# Side-chain swaps in an antibody Fv against a phosphohexomutase

Target, phosphohexomutase from Liquorilactobacillus vini DSM 20605 (possibly a single domain): MHLQQSIDVTAVPFKEPVLKIKTQKVGESTITTLVEPPISPYFSVYKWDVAGELSLTRGQRSYVLASVIAGSGSLEVDGKVYDIKKGTNFILPHDIKEWTLTGNLSLVASNPAES

Starting Fv: VH: QVQLVQSGAEVKKPGSSVKVSCKASGGTLSNYGLSWVRQAPGQGLEWMGWINIKYDVTNYAQKFQGRVIITADESSNTAYMELNSLKSEDTAVYYCAKGGGNSNSRSYFNSSGAFEIWGQGTMVTVSS VL: DIVLTQTPLSLPVSLGDQASISCRSSQSNEDGQIAPYRHWYLQKPGQSPKLLIYKVSNRASGVPDRFSGSGSGTDFTLKISRVEAEDLGVYFCSQSLGAANITFGAGTKLELK

Backbone model:
């Protein structure tokens, strides 16, 4: 798998329709919502800027796709820790409820919209 | 079982700095993070900040940004908290604390932020 | 910044009473992505805090089963089914967003009437 292709498929649409960009600070980290319903009824896209540690949940989403676009750190899932770096791609499937990101890194994440 | 042992009590003048040490035994600090928490006499707990040695990252509570420096020395298995520009309201017991400390549960509290292991506390008194 | 509002701040009891302490987090979860972890500590005079409940409802090692935790959304509660003398002290709620972003409540003093 080429890392460049993974990044390209997660790129955020910049042009029409008008994007509603929302940013939430979590400690020194941020979560940015780039695309969500109603702008796209089928997908949501987020950016996670991790500075230190950030704990996230799947919530009601069926799965989450994520790509590390900058920096490095770790992903912790169910007590297991995985080193991740720019170009790392992963899937958080339905049975993974929560995960924690540690380090100085940025990710683009997407999920299907719930119908 | 991991234990955290802190340096002794200190008396400081306003405007000076204090550096409190926290040495771990029975395990290593390098695999997960360590926090500093303070408590003024008769008051509640205040989280000051955190360090993760493996990834060389720190986070500080907004109240202490610019005054606190948290560091660690992996070779001596010791973390440090330095608080600068001391004021009388900085008089407090300073604790180091961490999650998951027994060998049966390596990542037991790693991501949860629950402090199972606390140092004994270091009293810092700031008086003119 | 995140605030944990703990109620009551003082809770006078008789031994054998049931006690309940509540905590409410100001943490926004606009898109449901944040995984806030919520915990309870007891601090007795002259001692370091001691973990009682982690992740809302899990008792820490050695904590008697008369302690229980529950919660949903931004609210979480500690209950003691039958207060014993060793339970007296100050209870703190806390929230973390991983080990690096931690807030404590102001504390609840559990004391004899």

The site was mostly strand surface. VL CDR1 lay along the target's S55 to T57 and reached V26, I31 and Y46, while VH CDR2 covered G52, E53 and T102. Acidic E28, E76 and E98 offered polar partners.

Binder residues carry a VH or VL label, all others are the target's, and numbering is sequential along each chain. Every structure and binding effect described here was computed, not measured.

## VL E30P and VL G98P

VL E30P with VL G98P made a far poorer predicted binder than the start. VL E30 had no steady contact, whereas the VL G98 backbone had hydrogen-bonded to S55. The variant could not be placed reliably on the target. Proline restricts the backbone and lacks an amide hydrogen, so either swap may have distorted its loop.

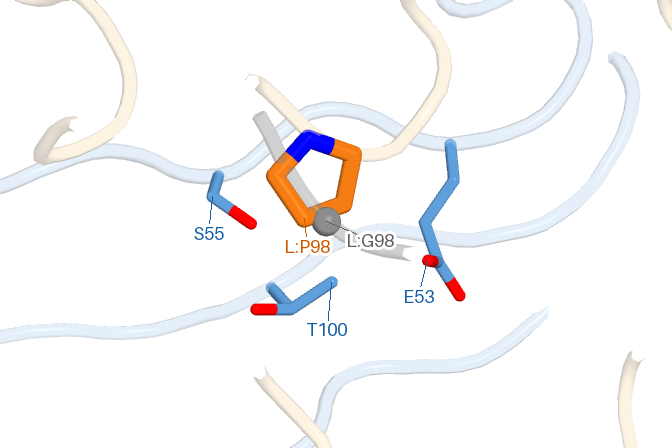
VL G98P near target E53, S55 and T100, with the variant laid onto the earlier pose (old side chain gray, new orange, target blue). These views use one predicted model apiece and draw its polar contacts as dashes; the text goes by what most predictions agree on, which may be fewer bonds.

## VL I34N and VL Y37H

The VL I34N, VL Y37H variant came out behind the start in the prediction. Isoleucine had packed against Q24 and V26, but asparagine kept only V26. Histidine preserved the tyrosine's hydrogen bond to E98 without its packing on S55 and E98. VL A35 also lost hold of S55. Less nonpolar coverage probably outweighed the new VH contacts at T102 and G73.

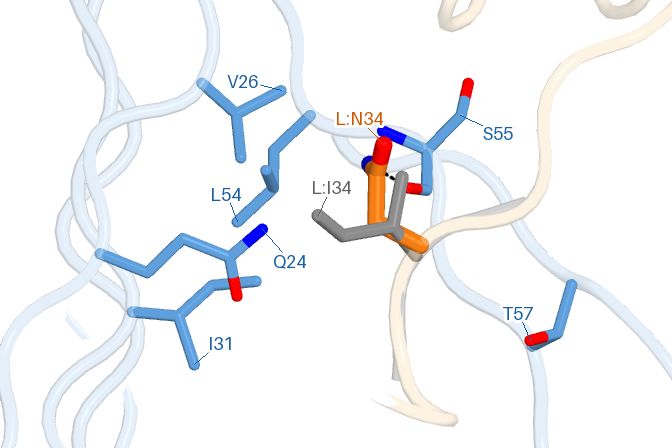
VL I34N with target Q24, V26, I31 and S55.

## VH N59F and VL Q33L

Combining VH N59F and VL Q33L was predicted to diminish binding severely. VH N59 had hydrogen-bonded to E28 and the A51 backbone, which a phenylalanine side chain cannot do. VL Q33 had packed on I31 and Y46 and bonded to W48 and the T57 backbone. No dependable pose emerged, so the contacts could not show which swap was responsible.

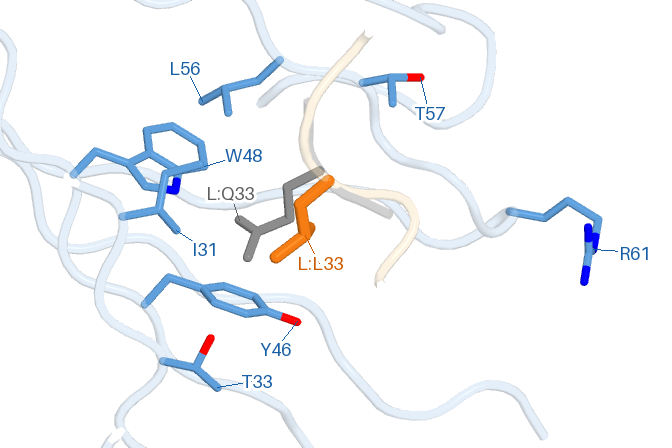
VL Q33L with target I31, Y46, W48 and T57.

## VH F109Y and VL P36T

VH F109Y plus VL P36T was predicted to boost binding, and became the running best. Neither position touched the target steadily, before or after. VH N52 gained packing on T102, while hydrogen bonds to E76, W48 and S55 disappeared. These contacts did not explain the gain, though a change in loop shape is possible.

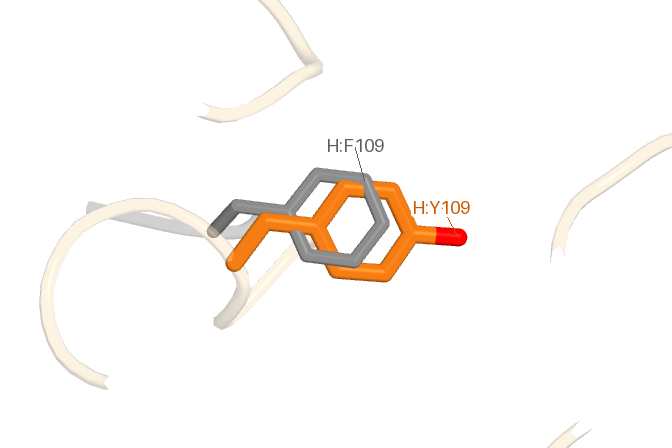
VH F109Y, with no target residue close enough to draw.

## VL D31S and VL G98D

With VL D31S and VL G98D, the Fv fell far behind the running best in the prediction. Both old residues had only grazed the target. The serine now hydrogen-bonded to Q24 and the aspartate packed on E53 and L54, while VH Y60 lost its backbone bond to E28. A carboxylate against acidic E53 may have cost more than the added contacts were worth.

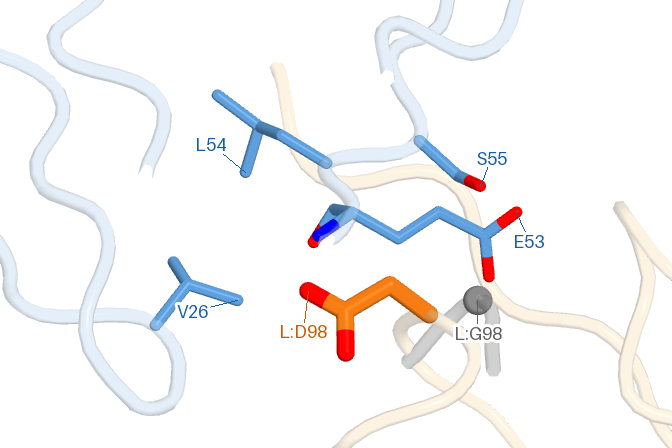
VL G98D with target V26, E53, L54 and S55.

## VH S111R and VL L97F

VH S111R and VL L97F gave a better predicted binder, and both were carried forward. Serine had packed on T100, whereas the longer, positive arginine formed a salt bridge with E76. VL position 97 packed on V26 with either side chain. The charge pair was the more visible change, but the swaps were not tested separately.

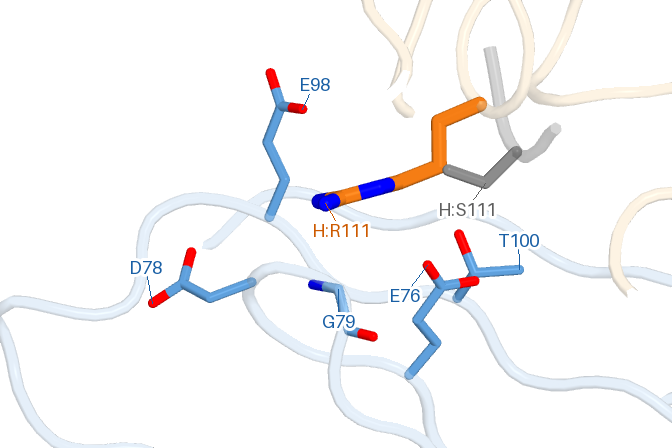
VH S111R with target E76, D78, E98 and T100.

## VH Y32W, VH Y55D and VL F97L

Together, VH Y32W, VH Y55D and VL F97L were predicted to be harmless but no help, and were not kept. Tryptophan lost the tyrosine's hydrogen bond and packing with E76. The aspartate still packed on T102 and traded a bond to D83 for one to S74, while leucine still covered V26. New VH N59 contacts with E28 and G52 may have offset the losses.

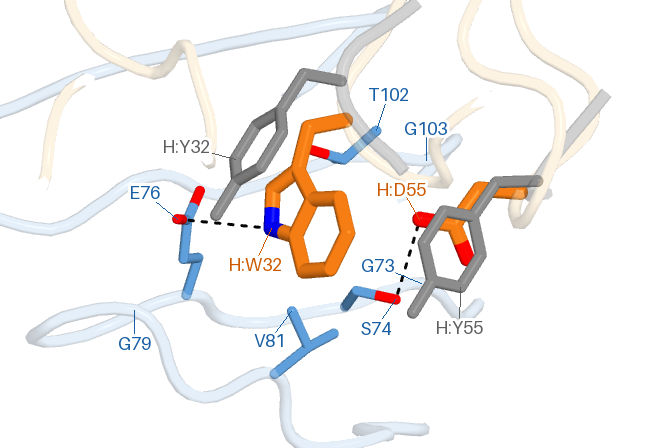
VH Y55D and VH Y32W with target S74, E76 and T102.

## VH N52D and VL A35F

The pair VH N52D and VL A35F was predicted to be very harmful. VH position 52 still packed on T102, although VH Y55 no longer did. VL A35 had sat against S55 and L56, backbone bonded to backbone at S55. Phenylalanine lost all of that and lay on T57 and E98 instead. The ring was probably too bulky for close strand pairing, and the aspartate's charge may also have hurt on this acidic surface.

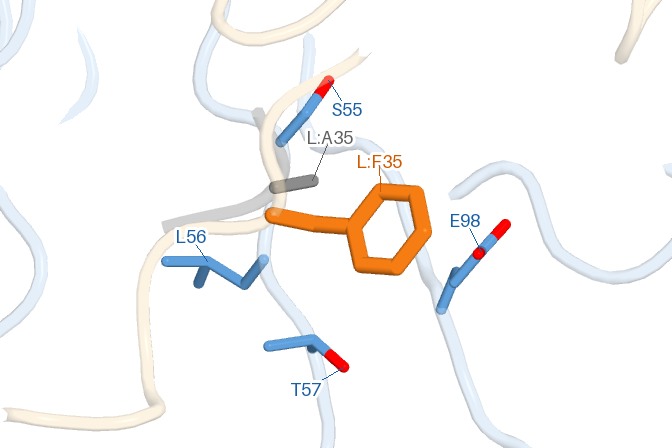
VL A35F with target S55, L56, T57 and E98.

## VL G32R and VL G98A

Introducing VL G32R and VL G98A produced a much poorer predicted binder. Both glycines had made only glancing contact. Arginine merely brushed T57 and G59, and alanine gained a backbone bond to S55. However, VH N59 lost its bonds to the A51 and E53 backbones, and VH Y60 its bond to E28. Glycine permits backbone angles that other residues resist, so replacing either may have shifted how the Fv sat.

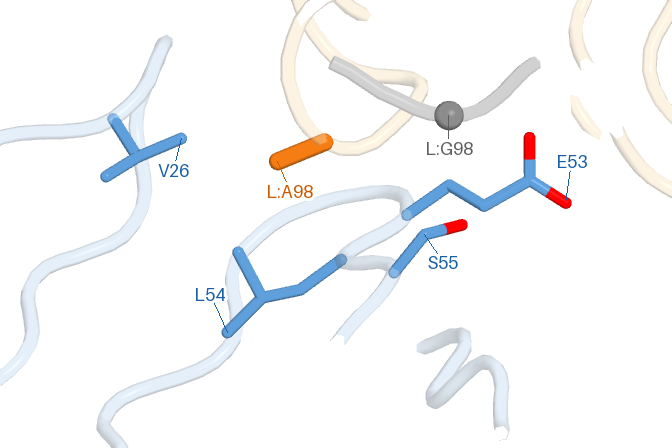
VL G98A with target V26, E53, L54 and S55.

## VH R106D and VH R111S

VH R106D with VH R111S came out level with the running best in the prediction, so both arginines stayed. VH position 106 went from brushing D78 to no steady contact. Serine gave up the E76 salt bridge and only skimmed S55, E76 and T100. The bridge thus seemed dispensable, at least alongside VH R106D.

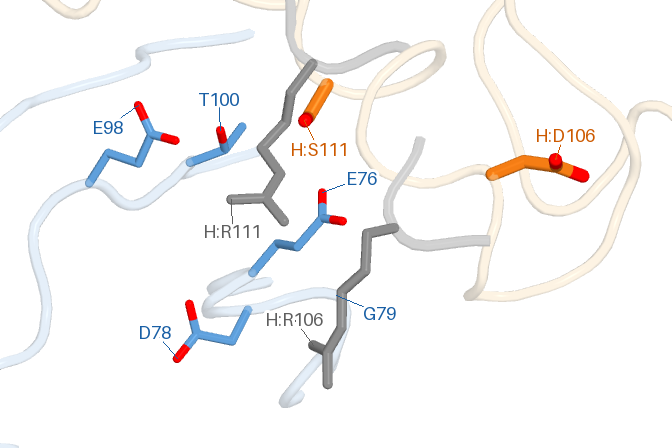
VH R111S and VH R106D with target E76, D78 and T100.

## VL Q33L, VL F97L and VL N101S

VL Q33L, VL F97L and VL N101S were jointly predicted to be helpful, making a new running best. VL L33 kept glutamine's packing on I31 and Y46 and its T57 backbone bond, and added L56 and R61. Next to it, VL D31 and VL G32 gained backbone bonds to R61 and G59. VL L97 stayed on V26, and VL position 101 remained marginal.

Leucine plausibly suited this largely nonpolar patch, although no swap was isolated. Its success here also made VH N59F the likelier cause of the earlier collapse.

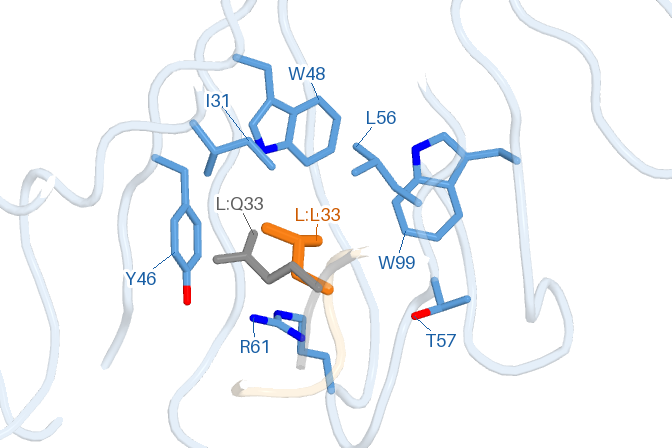
VL Q33L with target I31, Y46, L56, T57 and R61.

## VH S30R, VH R106E and VH S112D

The charge swaps VH S30R, VH R106E and VH S112D left predicted binding about the same and were dropped. VH positions 30 and 112 had no steady contact either way, and VH position 106 went from grazing E76 to grazing G79 and V81. These charges were probably too peripheral to matter.

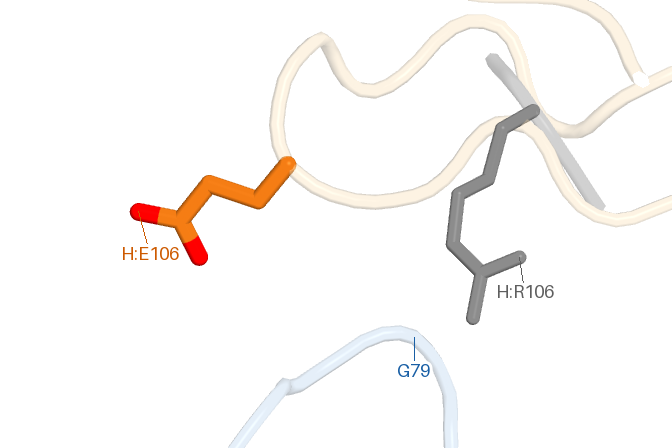
VH R106E near target G79, with the old binder laid onto the new pose.

## VH T28S, VH S30R and VH Y55F

A variant carrying VH T28S, VH S30R and VH Y55F was neither a better nor a poorer predicted binder, and the running best stood. The first two positions made no steady contact before or after. Phenylalanine kept the tyrosine's packing on T102 and added S74, suggesting that the hydroxyl contributed little.

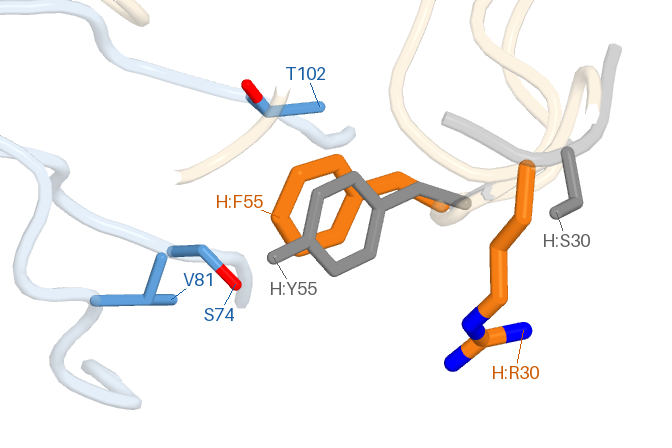
VH Y55F and VH S30R with target S74, V81 and T102.

## VH R111D and VL A35N

Swapping in VH R111D and VL A35N was predicted to diminish binding. Aspartate lost the arginine's salt bridge with E76 and its packing on E76 and T100. Since serine had been tolerated there, charge repulsion is a likelier explanation than the missing bridge alone. Asparagine kept alanine's contacts and added more along S55 to T57 and at E98, but VL G32 and VL G98 lost their backbone bonds to the target. The larger side chain may have disturbed the neighboring loops.

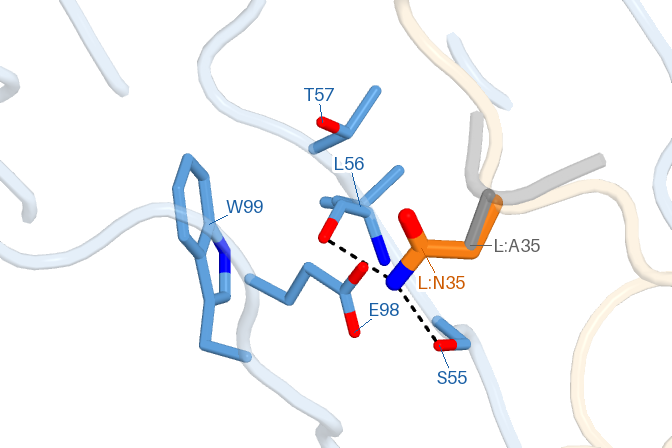
VL A35N with target S55, L56, T57 and E98.

## The overall best design

The best design carried VH F109Y, VH S111R, VL Q33L, VL P36T and VL N101S. It was a far better predicted binder than the start, with a confidently modelled interface.

Final Fv: VH: QVQLVQSGAEVKKPGSSVKVSCKASGGTLSNYGLSWVRQAPGQGLEWMGWINIKYDVTNYAQKFQGRVIITADESSNTAYMELNSLKSEDTAVYYCAKGGGNSNSRSYYNRSGAFEIWGQGTMVTVSS VL: DIVLTQTPLSLPVSLGDQASISCRSSQSNEDGLIATYRHWYLQKPGQSPKLLIYKVSNRASGVPDRFSGSGSGTDFTLKISRVEAEDLGVYFCSQSLGAASITFGAGTKLELK

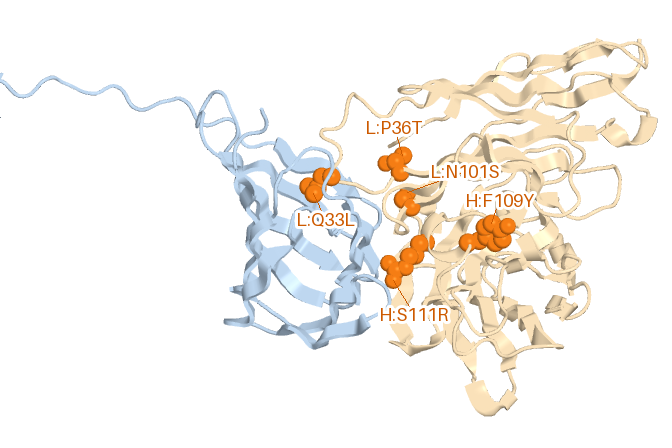
The whole final complex, target pale blue and binder pale orange, with side chains that differ from the start as orange spheres.

## What this target wants

The predictions favor a VL CDR1 that pairs its backbone with the target, with VL G32 at T57 and G59, VL L33 at T57 and a small VL A35 at S55. Nonpolar VL L33 and VL I34 cover V26, I31, Y46 and L56 between them, and leucine or phenylalanine at VL 97 also fits V26. Around this core, the favored polar pairs are VL D31 with R61, VL Y37 with E98, and VH N59 with the A51 and E53 backbones. VH R111 complements E76, although serine was tolerated, and VH 55 accepted varied side chains against T102.

Swaps always came in groups, so the warnings are inferences. The predictions argue against replacing VL G98, enlarging VL G32 or VL A35, making VL I34 polar, putting a ring at VH 59, or placing acids near E53 and E76. Extra contacts tended not to help when backbone hydrogen bonds were lost elsewhere.